Interviewer: What chemical problem does this site pose?

Designer: The target, a DUF3168 domain-containing protein from Actinomycetes, presents strands, helices and a glycine-rich loop. A binder must cover nonpolar surface while replacing the hydrogen bonds that polar groups make with water. All structures and binding outcomes here are computed, not measured.

Interviewer: The target sequence is: MSVQQAATALEDALRHVDGARVYRDPAGAVADPPALLVGPPRLTWEGICGGPTSATFVVYVMAAMDERAVSRLWELVPVVAAAIDEHVRDAVVTEANPGVFDAGGNNLPSYELTVEVAL

The starting antibody Fv is: VH: EVQLVESGGGLVQPGGSLRLSCAASGFTFSSYFMNWVRQAPGKGLEWVGEIWASLFGGTTHYAESVKGRFTISRDDSKNSLYLQMNSLKTEDTAVYYCARGSESSFGTVIRYDKDAPWGQGTTVTVSS VL: DIVMTQTPLSLSVTPGQPASISCKSSQSLQIWDDPTFLNWVLQKPGQSPQRLIYEASKRSSGVPDRFSGSGSGTDFTLKISRVEAEDVGVYYCMQNLKLWTFGQGTKLEIK

Numbering runs sequentially along the heavy chain (HC), light chain (LC) and target. What does LC leucine 97 to asparagine do in CDR-L3?

Designer: It ranks worse. A polar amide replaces a hydrocarbon, but neither design docks reliably, so contacts cannot explain the result.

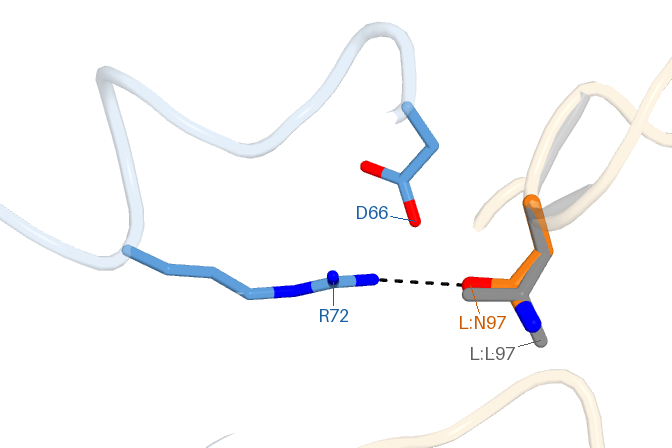
LC leucine 97 to asparagine near target Asp66 and Arg72, with the old binder overlaid on the new pose (old side chain gray, new orange, target blue). Throughout, dashed lines are the polar contacts of just the one model drawn; only those that persist from model to model count as bonds in the text.

Interviewer: And HC serine 102 to alanine, in CDR-H3?

Designer: Predicted affinity falls. A hydroxyl disappears, though with both poses uncertain, its role is unknown.

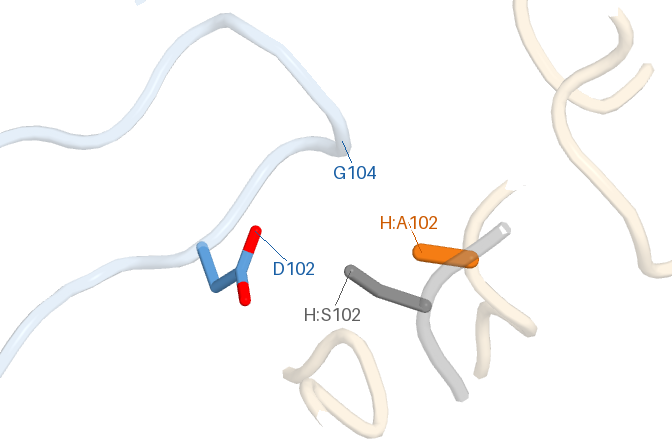
HC serine 102 to alanine, with target Asp102 and Gly104.

Interviewer: What about LC leucine 97 to serine?

Designer: This mutant also ranks worse. Both polar replacements lose to leucine, suggesting a nonpolar preference, but there is still no dependable pose.

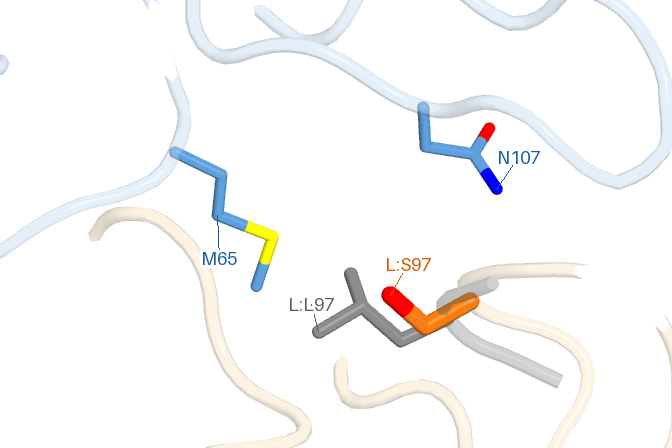
LC leucine 97 to serine, with target Met65 and Asn107.

Interviewer: LC tryptophan 32 to leucine, in CDR-L1?

Designer: Predicted affinity falls, so the start remains the running best. The broad ring may matter, but the docking is too uncertain to say why.

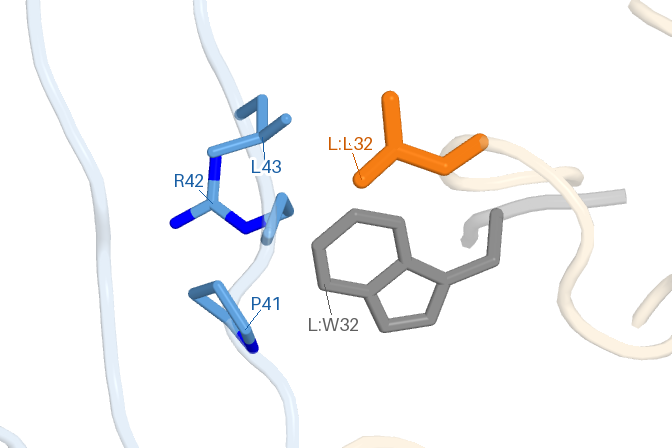
LC tryptophan 32 to leucine near target Pro41, Arg42 and Leu43, with the old binder overlaid on the new pose.

Interviewer: HC phenylalanine 56 to lysine, in CDR-H2?

Designer: It ranks better and becomes the running best. A credible pose now emerges, with HC Lys56 lying against target Pro26 and Phe101 and hydrogen-bonding to the backbone of target Asp102. Lysine plausibly suits this spot because its hydrocarbon stem ends in a donor that phenylalanine lacks.

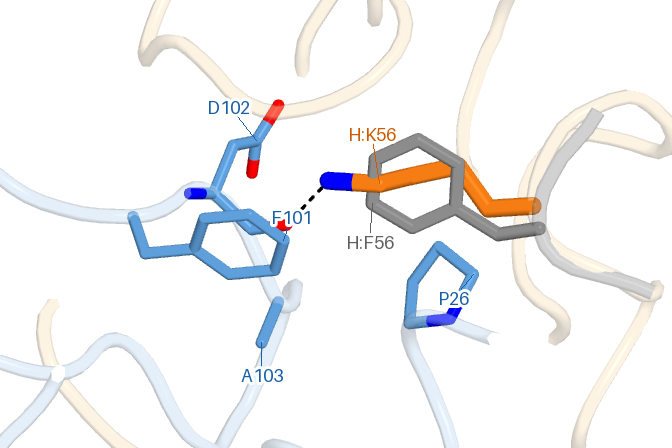
HC phenylalanine 56 to lysine, with target Pro26, Phe101 and Asp102.

Interviewer: HC threonine 108 to methionine, in CDR-H3?

Designer: Predicted affinity rises, and the change is kept. Threonine reaches only target Glu112, forming a hydrogen bond. Methionine gives up that bond but spreads across target Tyr60, Gly99 through Phe101, and Ser110 through Glu112. Covering these strands with a flexible, nonpolar chain appears to be worth more.

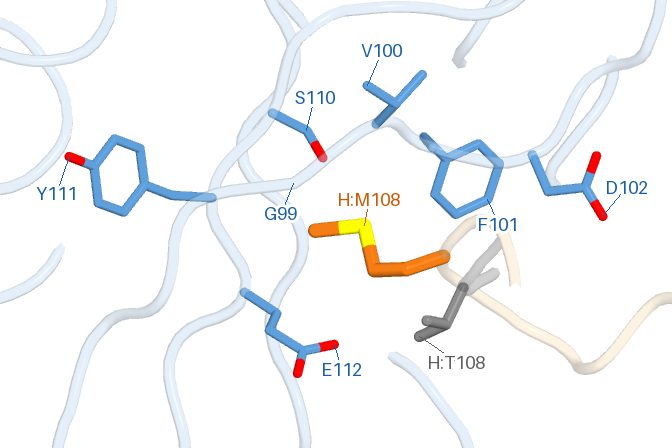
HC threonine 108 to methionine, with target Gly99 through Asp102 and Ser110 through Glu112.

Interviewer: HC serine 104 to tyrosine, in the same loop?

Designer: That ranks far worse. Serine only grazes target Asp102, yet with tyrosine the pose becomes unreliable. Perhaps the loop cannot accommodate a bulky ring.

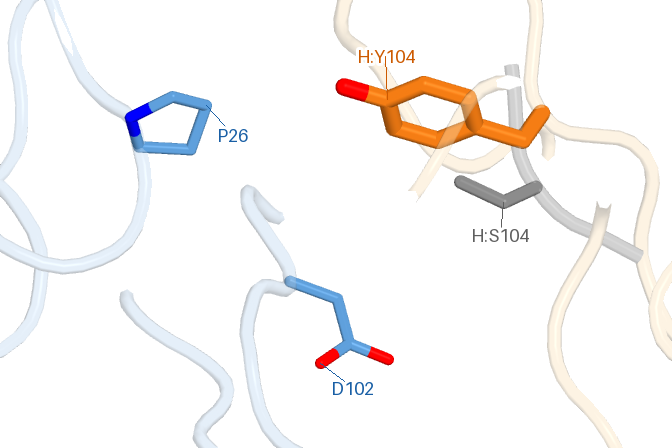
HC serine 104 to tyrosine, with target Pro26 and Asp102.

Interviewer: What about HC lysine 56 to phenylalanine together with HC valine 109 to glycine, in CDR-H3?

Designer: Predicted affinity falls sharply. Phenylalanine still meets target Pro26 and Phe101 but loses the bond to Asp102. Valine pairs backbone to backbone with target Val100, whereas glycine holds no lasting contact, possibly because it loosens the loop. HC Gly107 also loses its backbone pairing with target Asp102, and new LC contacts with target Asn107 do not compensate. Either change could be responsible.

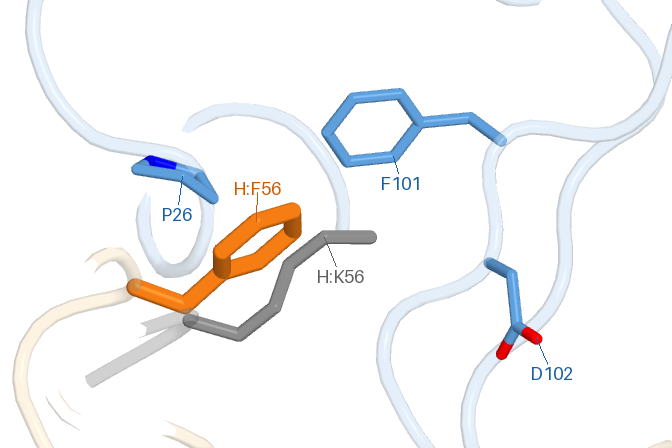
HC lysine 56 to phenylalanine, with target Pro26, Phe101 and Asp102.

Interviewer: HC tryptophan 52 to valine, in CDR-H2, plus HC valine 109 to arginine?

Designer: The pair ranks far worse and has no trustworthy pose. Tryptophan covers target Pro26, Ala27, Val30 and Ala103, a span valine probably cannot match. Arginine brings length and charge where valine rests on target Val100. Their effects cannot be separated.

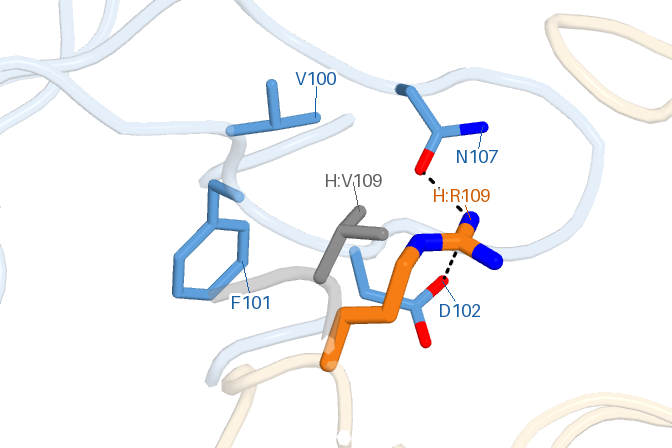
HC valine 109 to arginine, with target Val100, Asp102 and Asn107.

Interviewer: HC glycine 107 to asparagine, in CDR-H3?

Designer: Predicted affinity falls steeply. Glycine pairs with the backbone of target Asp102, while the mutant cannot be placed reliably. That pairing may need a close approach or backbone angles that favor glycine.

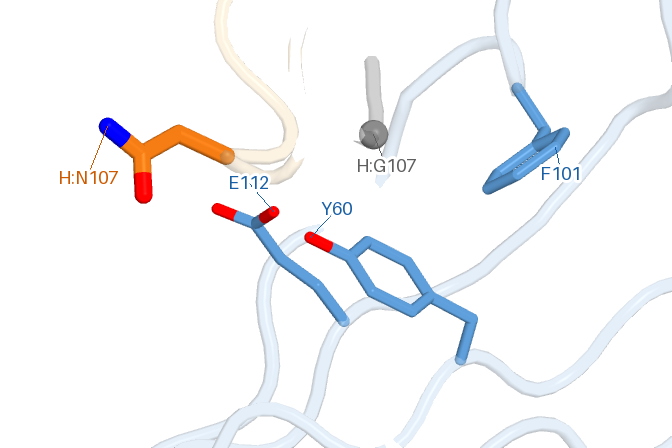
HC glycine 107 to asparagine, overlaid on the earlier pose, with target Tyr60, Phe101 and Glu112.

Interviewer: HC glutamate 103 to lysine, also in CDR-H3?

Designer: It ranks far worse, and the docking becomes uncertain. Glutamate merely brushes target Asp102, so contacts do not explain this. Reversing the charge might disturb the loop itself.

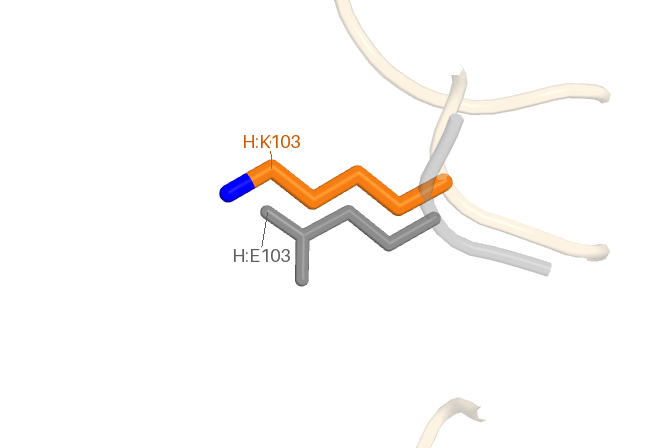
HC glutamate 103 to lysine, overlaid on the earlier pose, with no target residue close enough to draw.

Interviewer: HC phenylalanine 33 to tyrosine, in CDR-H1, with HC methionine 108 to threonine?

Designer: Predicted affinity is about level, so this mutant is not carried forward. Tyrosine keeps the ring's contacts with target Asp102 through Gly104 and adds hydrogen bonds to Asp102 and the Gly104 backbone. Threonine regains its bond to target Glu112 but surrenders methionine's broad coverage. A gain may be cancelling a loss.

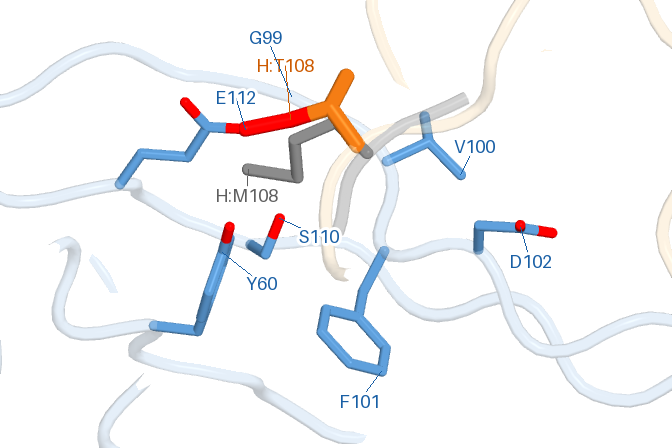
HC methionine 108 to threonine, with target Tyr60, Val100, Phe101 and Glu112.

Interviewer: And HC phenylalanine 33 to tyrosine with HC lysine 114 to proline, in CDR-H3?

Designer: This ranks better, and both changes join the running best. Tyrosine makes the same added bonds, now with HC Met108 retained, although HC Ser102 loses its bond to target Asp102. Neither lysine nor proline at HC position 114 steadily touches the target, but proline could stiffen the loop. Neither change can claim the credit alone.

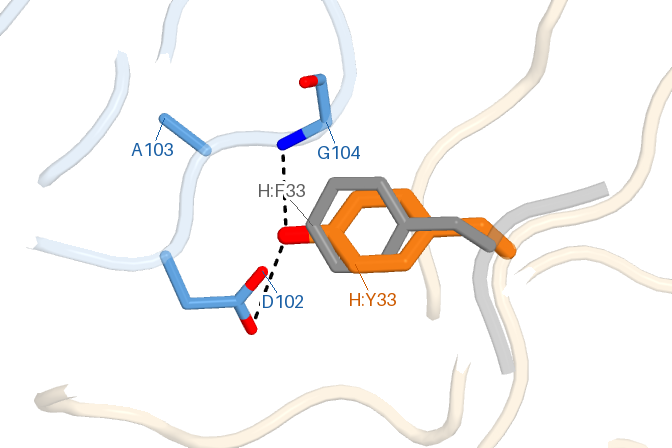
HC phenylalanine 33 to tyrosine, with target Asp102, Ala103 and Gly104.

Interviewer: LC phenylalanine 37 to leucine, in CDR-L1?

Designer: Predicted affinity falls. The ring rests on target Val100, which leucine no longer holds, and the backbone bonds from LC Asn96 and Leu97 to target Asn107 vanish. The ring may therefore also support neighboring CDR-L3.

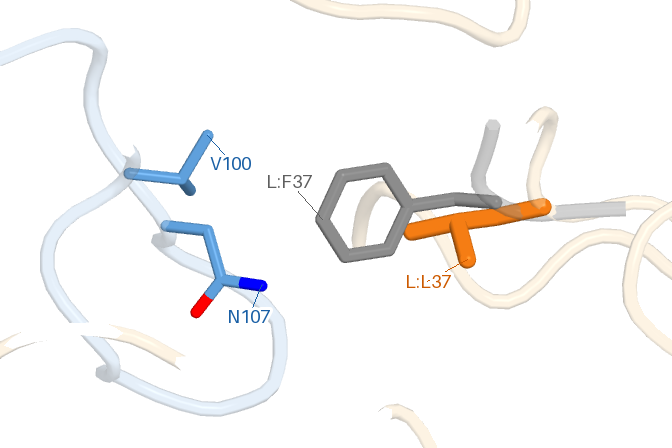
LC phenylalanine 37 to leucine, with target Val100 and Asn107.

Interviewer: HC tryptophan 52 to valine with HC methionine 108 to arginine?

Designer: This mutant ranks far worse. Valine touches only target Gly104, abandoning the helical patch that tryptophan covers. Arginine trades methionine's strand packing for a salt bridge with target Glu112, and HC Tyr33 and Glu50 lose bonds to the target loop. Lost packing probably outweighs the charge pair, though neither change is isolated.

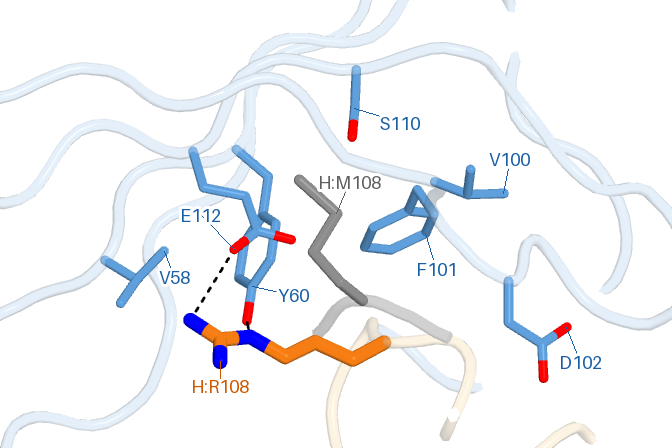
HC methionine 108 to arginine, with target Tyr60, Val100, Ser110 and Glu112.

Interviewer: HC valine 109 to isoleucine with LC aspartate 33 to glutamate, in CDR-L1?

Designer: The ranking is essentially unchanged, and the running best stands. Isoleucine preserves valine's backbone pairing with target Val100 and its contacts with Val100 and Asp102. Neither LC acid steadily engages the target. Hydrogen bonds shift elsewhere without evident benefit.

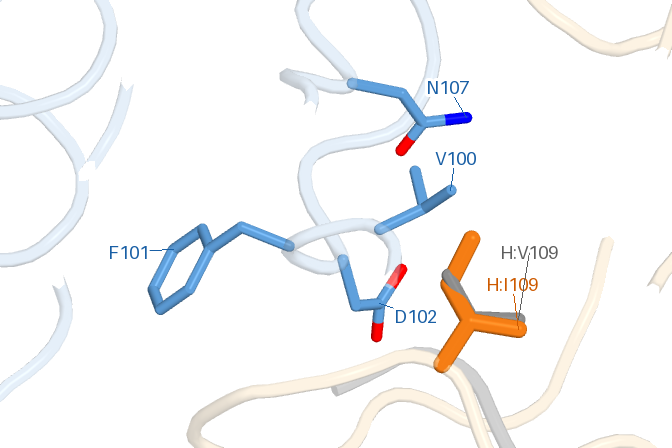
HC valine 109 to isoleucine, with target Val100, Phe101 and Asp102.

Interviewer: Which design is best overall?

Designer: The one carrying HC Tyr33, Lys56, Met108 and Pro114. It ranks far better than the start, with moderate confidence in its predicted interface.

Its sequence is: VH: EVQLVESGGGLVQPGGSLRLSCAASGFTFSSYYMNWVRQAPGKGLEWVGEIWASLKGGTTHYAESVKGRFTISRDDSKNSLYLQMNSLKTEDTAVYYCARGSESSFGMVIRYDPDAPWGQGTTVTVSS VL: DIVMTQTPLSLSVTPGQPASISCKSSQSLQIWDDPTFLNWVLQKPGQSPQRLIYEASKRSSGVPDRFSGSGSGTDFTLKISRVEAEDVGVYYCMQNLKLWTFGQGTKLEIK

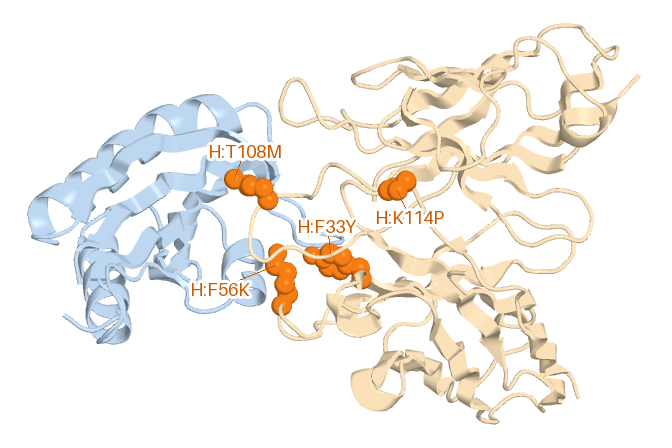
The whole final complex, with target pale blue, binder pale orange and side chains differing from the start as orange spheres.

Interviewer: What does this target want from a binder?

Designer: The predictions favor backbone pairing with target Val100 and Asp102, through a branched nonpolar residue at HC position 109 and glycine at HC position 107. Around target Asp102, they favor side chains that both pack and donate hydrogen bonds: HC Lys56 and probably HC Tyr33.

Nonpolar coverage surrounds that core. HC Met108 lies across the strands, HC Trp52 covers the helical patch, and LC Phe37 meets target Val100. In the final model, LC Trp32 also contacts target Val70, Leu73 and Tyr111, LC Leu97 meets target Met65, and the untested HC Phe106 meets target Leu37 and Tyr60.

The predictions discourage shrinking the contacting aromatics, making LC Leu97 polar, adding bulk at HC positions 104 or 107, reversing the charge of HC Glu103, and trading methionine's broad coverage for a polar bond to target Glu112.